The target was a type II toxin-antitoxin system VapC family toxin from an unclassified Bifidobacterium.

Target sequence: MIILDTNVVSETFKEDPDSHVAQWLKKQQPSSLRLCSITVAELLYGLRLMPEGRKKRDLSILITRTLLKYNGRTLSFDAASANNYAAIASQRKRAGHNVSIFDTQIAGIAAANHCSIATRNTKDFEDSGLDIINPWEYEG

Starting nanobody, numbered sequentially along the chain: EVQLVESGGGLVQAGGSLRLFCAASGFTISDYHFAWLRQAPGKRREWVALILSDGGTDYADSVKDRFTISRDNAKNTVSLQMNSLKPEDTAIYFCARINVLNYDLWGQGTQVTVSS

Structure prediction before any mutation:
């Protein structure tokens, strides 16, 4: 089970996505992929900040289609996630890392659900105890 | 109570047209996104068309350029114009309201049968 970070999902909205990311996604069984509620919040928030127009309307369609595609496979930030959040956040803070609320919430969800995380920004999950995948570095 | 009711289904010859209607009651459609889905005999339910609250639309490749989804907020209806119908379009057609991550309200469906 692999949670797609927001940057991986956003890559799929581009006209010409990075070829390594596209190849990595094509290799995955769709049933093994997950979104999380934090990514949903970030996508919808980013959409609300856009000015009215065709660009916003087109992105609204892509986001809506993507969220419906992951029906039943989008993980929530629940009590188990919150417990894992606290453990990961405290460990990273003691190790001298900046603790990003959004990234640490994603890590808490991943830990609670025994998921890996696919992301471009692997440093943001350093010392989380999770398996981190960078699809931009996929080599076939 | 909150409902969606489909109508306009029936038997039509290949190459013909039908218009489906989805009437909403118990709520106003203006702030909601909607989809049409269909289920052919022995097959899984598949997405057909999407309409956003702002009027943006998208279609499955199999129906693109033949089907048109529209909404009439004043009549509280969503509709699906189906042109150049093929036997492969034979299915029960469902209207569904979209709640961010899922379809949270469904109609009972209307049968469309396309004969060759």
């Amino acid at each position: 089970m692999i949670i797609l970070d927001t940057n991986v999902v956003s890559e799929t909205f581009k006209e010409d996505p990075d070829s390594h990311v596209a190849q990595w996604l094509k290799k995955q069984q769709p049933s093994s992929l997950r979104l999380c509620s934090i990514t949903v919040a970030e996508l919808l928030y980013g959409l609300r900040l856009m000015p009215e127009g065709r660009k916003k309307r087109d992105l609204s369609i892509l986001i809506t289609r993507t969220l419906l595609k992951y029906n039943g496979r989008t993980l929530s930030f629940d009590a188990a996630s919150a417990n894992n959040y606290a453990a990961i956040a405290s460990q990273r803070k003691r190790a001298g890392h900046n603790v990003s609320i959004f990234d640490t919430q994603i890590a808490g969800i991943a830990a609670a659900n025994h998921c890996s995380i696919a992301t471009r920004n692997t440093k943001d999950f350093e010392d989380s105890g999770l398996d981190i995948i960078n699809p931009w570095e996929y080599e076939g | 109570e909150v409902q969606l009711v489909e109508s306009g289904g029936g038997l039509v010859q290949a190459g013909g047209s039908l218009r489906l209607f989805c009437a909403a009651s118990g709520f106003t459609i203006s702030d909601y996104h909607f989809a049409w889905l269909r289920q052919a005999p022995g097959k899984r339910r598949e997405w057909v068309a999407l309409i956003l609250s702002d009027g943006g639309t998208d279609y499955a490749d199999s129906v693109k350029d033949r089907f048109t989804i529209s909404r009439d907020n004043a009549k509280n209806t969503v509709s699906l114009q189906m042109n150049s119908l093929k036997p492969e379009d034979t299915a029960i057609y469902f209207c569904a309201r979209i709640n961010v991550l899922n379809y949270d309200l469904w109609g009972q469906g209307t049968q469309v049968t396309v004969s060759s």

All structures and outcomes described here were computed, not measured.

## Variant 1

G56→Q + D58→T + V100→S + L101→F ranked lower than the starting nanobody, the first template. In CDR3, F101 kept target L67 and exchanged V40 for L44 and T64, while S100 lost valine's faint contacts with that largely hydrophobic patch. In CDR2, Q56 hydrogen-bonded to the backbone of target R57, and T58 stayed against I61. Binder L52 and I98 lost target S60 and T64, respectively, which may have outweighed the gains.

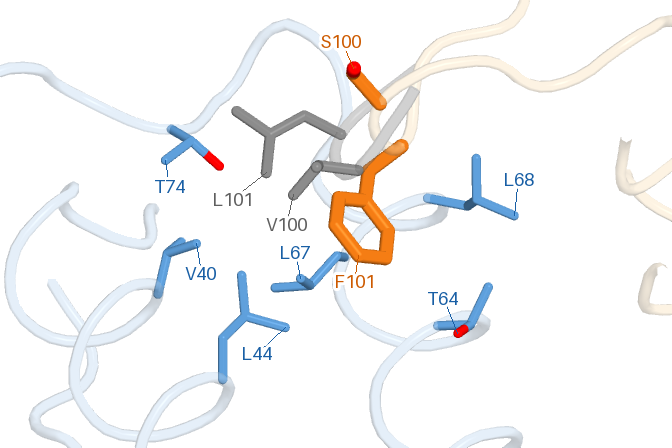
L101→F and V100→S near target V40, L44, T64 and L67, with old side chains gray, new ones orange and target residues blue. Each close-up shows one of several predicted models, with close polar atoms joined by dashes; the text goes by what most predictions agree on, which may be fewer bonds.

## Variant 2

D54→G + L101→M + N102→P + Y103→E underperformed by a wide margin in silico. Binder L101 had rested on target V40 and L67, and Y103 on L68, but the variant could not be placed reliably. A charged glutamate facing leucine was one plausible cause among the four replacements.

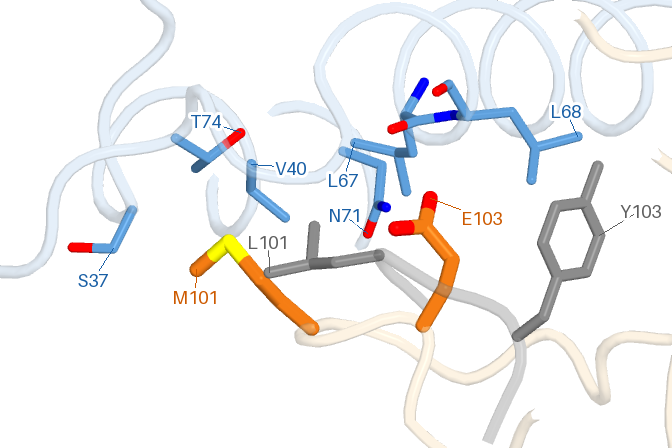
L101→M and Y103→E beside target V40, L67, L68 and N71.

## Variant 3

L101→D ranked higher and became the template. This CDR3 residue gave up target V40, kept L67 and gained a backbone hydrogen bond to N71, while binder L50 lost target T64. Aspartate may have let the loop settle closer to N71, although a backbone bond did not show that its charge was needed.

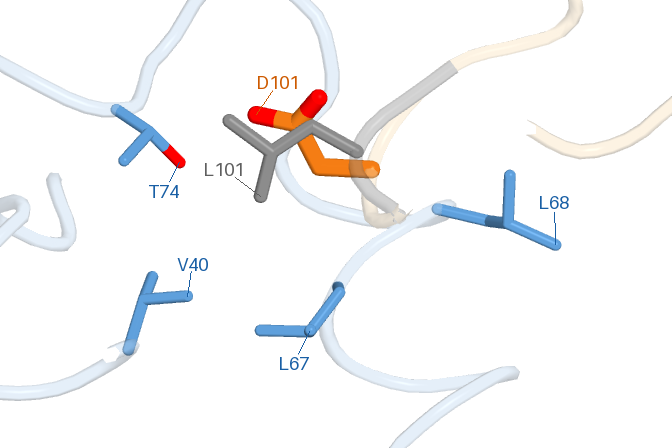
L101→D with target V40, L67, L68 and T74.

## Variant 4

G56→D + D58→M was far inferior by the score. In the template, binder D58 lay against target I61 and R65 and formed a salt bridge with the arginine; the variant had no dependable pose. Methionine could not supply that charge pairing, and aspartate may have fitted poorly where glycine had skimmed target R57 and I61. The two effects were not separated.

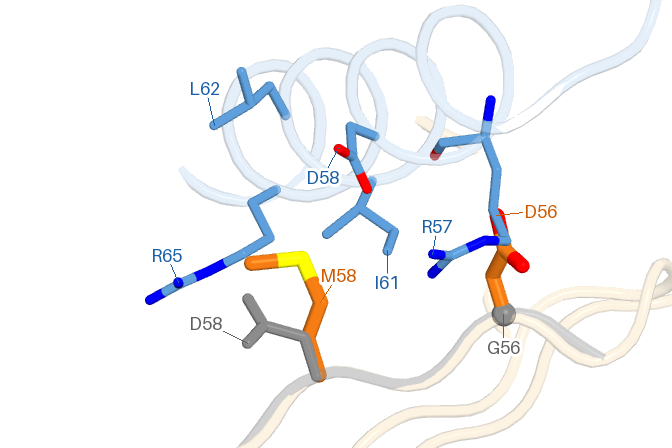
Binder D58→M and G56→D, laid onto the template's pose, near target R57, I61 and R65.

## Variant 5

N102→K + Y103→F ranked about level with the template and was not kept. Binder residue 102 still only brushed target L68 and N71, and phenylalanine covered L68 as tyrosine had. The tyrosine hydroxyl therefore appeared dispensable.

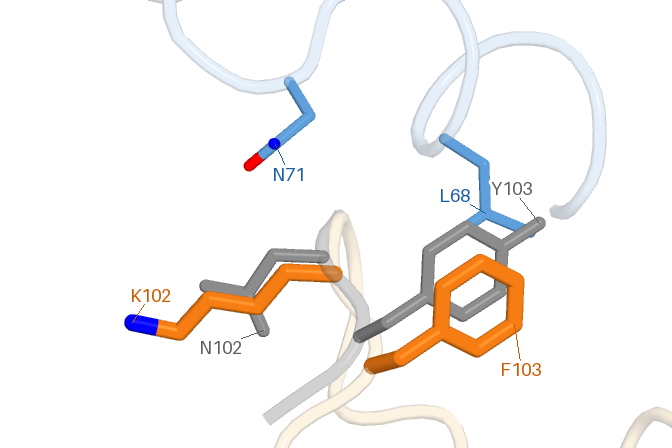
N102→K and Y103→F next to target L68 and N71.

## Variant 6

T28→S left the ranking essentially unchanged, and the template stood. Neither side chain at this CDR1 position made a lasting contact with the target, consistent with a conservative replacement outside the interface.

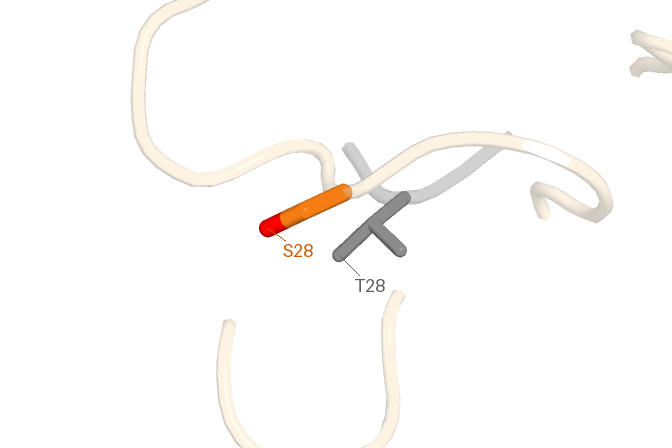
T28→S, with no target residue near enough to be drawn.

## Variant 7

T57→A + Y103→L underperformed the template in silico. Binder residue 57 still grazed target I61 and residue 103 still met L68, but binder L52 lost target T64. That loss may have mattered, or leucine may have been an imperfect substitute for a broad aromatic ring.

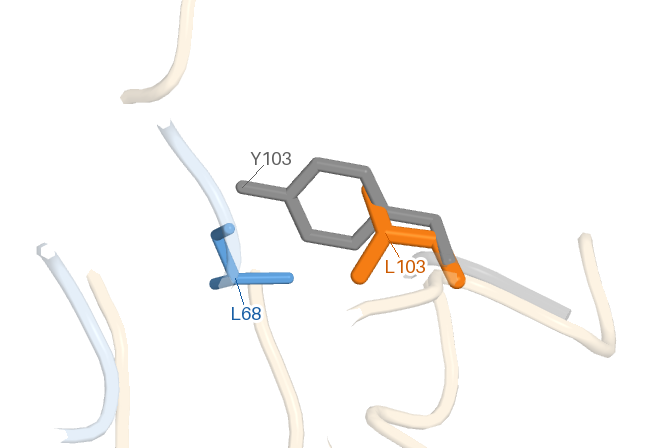
Y103→L beside target L68.

## Variant 8

With L52→F + D54→N + D58→E + D101→Y, the design ranked far lower. No reliable complex emerged to compare with the template, where binder L52 sat on target S60, I61 and T64, D58 paired with R65, and D101 met L67 and N71. All three of these binder side chains grew, so crowding was a possible explanation.

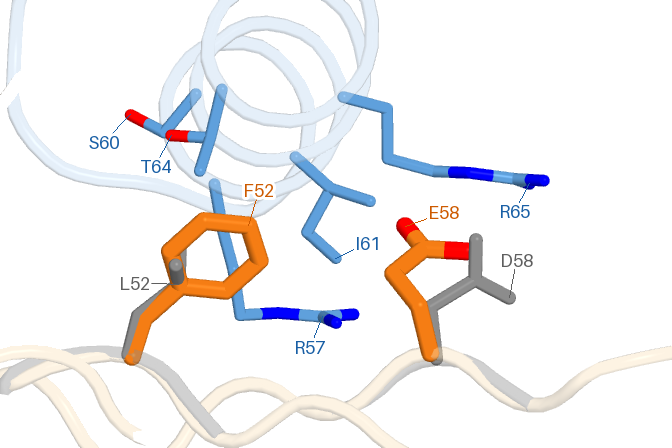
L52→F and D58→E, overlaid on the template's pose, with target S60, I61, T64 and R65.

## Variant 9

By the score, L52→A + D101→Y was much inferior to the template. Alanine scarcely reached target I61, whereas leucine had spanned S60, I61 and T64 on the helix. Binder Y101 contacted target L67 and T74 but lacked the backbone hydrogen bond to N71. Either loss could have been responsible, and a new contact between binder H33 and target T64 evidently did not compensate.

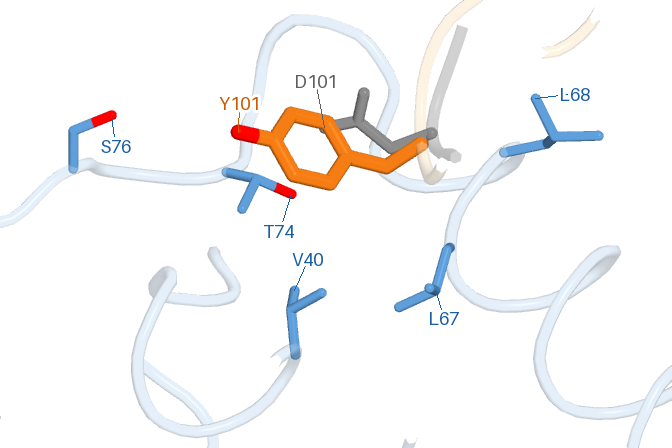
D101→Y near target V40, L67, L68 and T74.

## Variant 10

D54→N + T57→I outperformed the template in silico, and both replacements were carried forward with D101. Binder D54 had only grazed target R57, whereas N54 lay against it and hydrogen-bonded to S60. An amide can donate as well as accept hydrogen bonds, which suits a serine hydroxyl. Binder I57 remained marginal to target I61, and L50 lost a contact with target R65. The contacts pointed to N54, but neither replacement was tried alone.

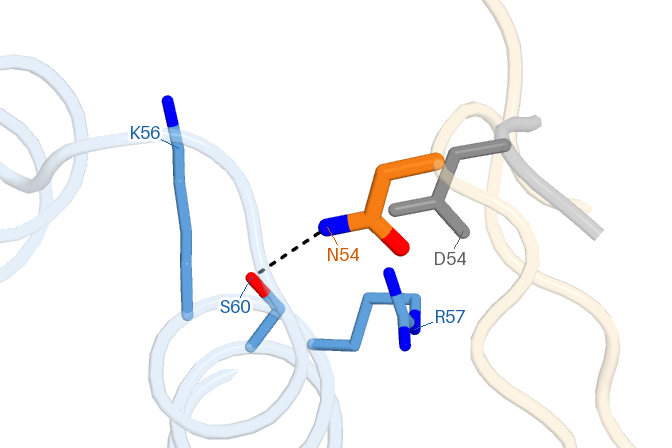
D54→N with target K56, R57 and S60.

## Variant 11

Y103→N ranked far below the new template. Tyrosine had leaned on target L68, and with asparagine there the nanobody had no trustworthy placement. This single replacement suggested that a small polar side chain could not stand in for the ring's nonpolar surface.

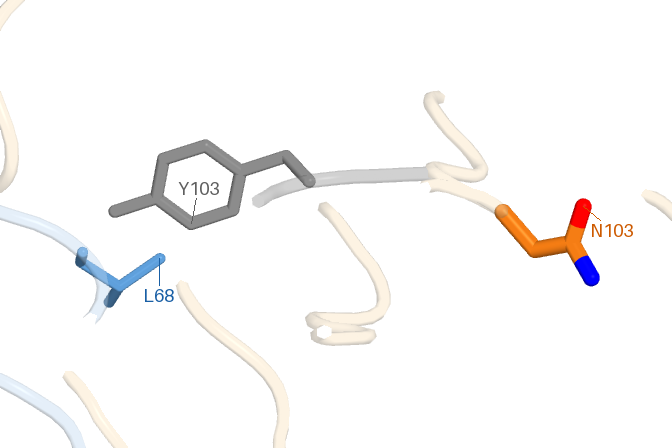
Y103→N, laid onto the template's pose, beside target L68.

## Variant 12

Y103→R underperformed heavily in silico. With the ring on target L68 removed, the pose again became uncertain. Arginine is large but flexible and charged, so the position seemed to need hydrophobic character more than size.

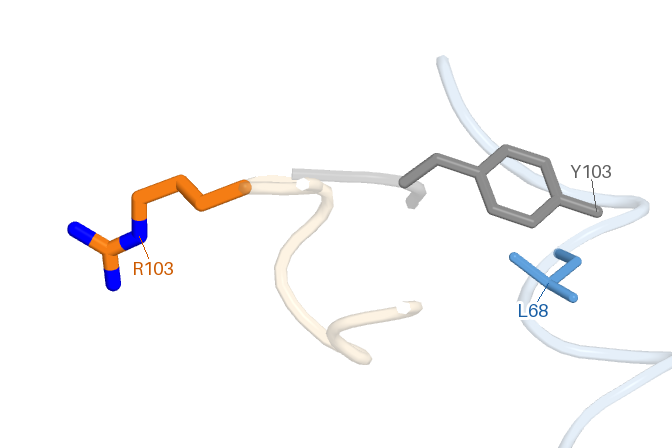
Y103→R, superimposed on the template's pose, near target L68.

## Variant 13

G55→F + G56→K proved far inferior by the score. Binder F55 lost glycine's fleeting contact with target R57. K56 lay along target R57 and I61 and formed a salt bridge with the target's D58, while binder I98 lost target T64. The added contacts did not explain so large a drop; the CDR2 turn may have depended on glycine's backbone freedom or small size.

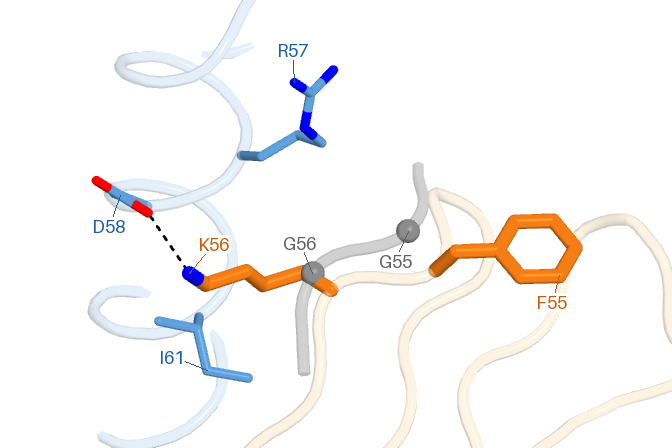
Binder G56→K and G55→F near target R57, D58 and I61.

## Variant 14

Y32→H + N99→F + N102→R + Y103→F was superior by the score, and all four replacements entered the template. Binder residues 32 and 99 had no stable target contact before or after. R102 stayed at the fringe of target L68 and N71, F103 kept L68, and binder L50 regained target R65. These modest changes left the improvement largely unexplained. An indirect effect on loop shape was possible, and F103 had brought no gain when paired with K102.

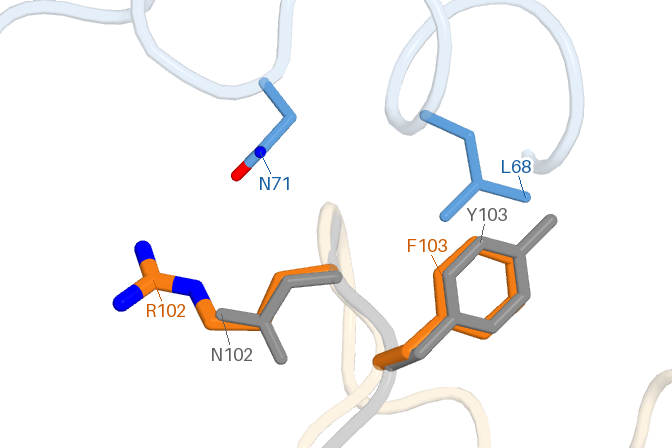
N102→R and Y103→F with target L68 and N71.

## Variant 15

G56→A performed on a par with the template in silico and was not adopted. Alanine made fuller contact with target R57 and I61 than glycine had, but binder L50 lost target R65, and N54 no longer packed against R57. The gains and losses may have cancelled.

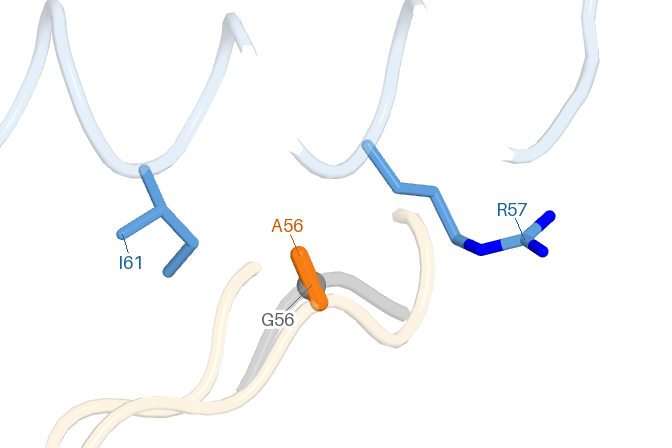
G56→A beside target R57 and I61.

## The final design

Variant 14 was the best design and ranked far higher than the start, with a confidently predicted interface. It carried Y32→H + D54→N + T57→I + N99→F + L101→D + N102→R + Y103→F.

Final sequence: EVQLVESGGGLVQAGGSLRLFCAASGFTISDHHFAWLRQAPGKRREWVALILSNGGIDYADSVKDRFTISRDNAKNTVSLQMNSLKPEDTAIYFCARIFVDRFDLWGQGTQVTVSS

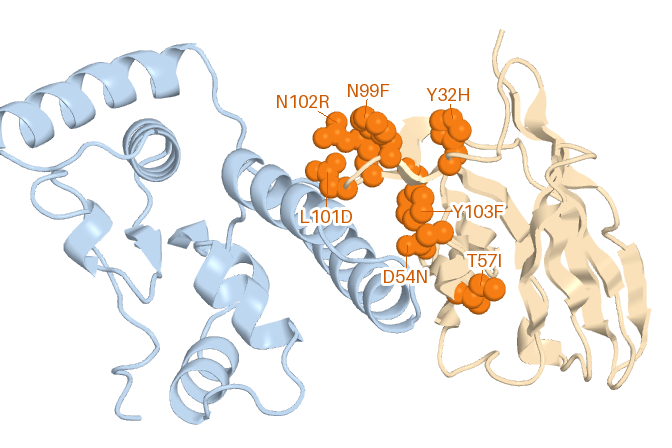
The final complex, with the target pale blue, the binder pale orange and side chains that differ from the start as orange spheres.

## What the predictions favored

The predictions favored a binder that covered the target's helical face from R57 to L68, with nonpolar contacts flanked by polar ones. In the final model, binder L52 spanned target S60, I61 and T64, I98 lay on T64 and L68, and F103 on L68. Target R65 was met by binder W47 and L50 and by a salt bridge from D58, which also rested on target I61. Binder W47, L50 and I98 were never varied, so their preferences remained unknown.

The single replacements gave the clearest guidance. Binder position 103 favored an aromatic ring, either tyrosine or phenylalanine, and fared very poorly with asparagine or arginine. Position 101 favored aspartate over leucine despite lying against target L67, although its hydrogen bond to N71 was not among the final contacts.

Combined replacements gave weaker support for leucine at binder position 52, asparagine at 54 to reach target S60, and aspartate at 58. Position 56 tolerated glycine or alanine, whereas every variant with a larger residue there ranked lower. The predictions also argued against polar or charged residues at 103 and, less certainly, against resizing L52 or placing bulky residues at 55 or 101.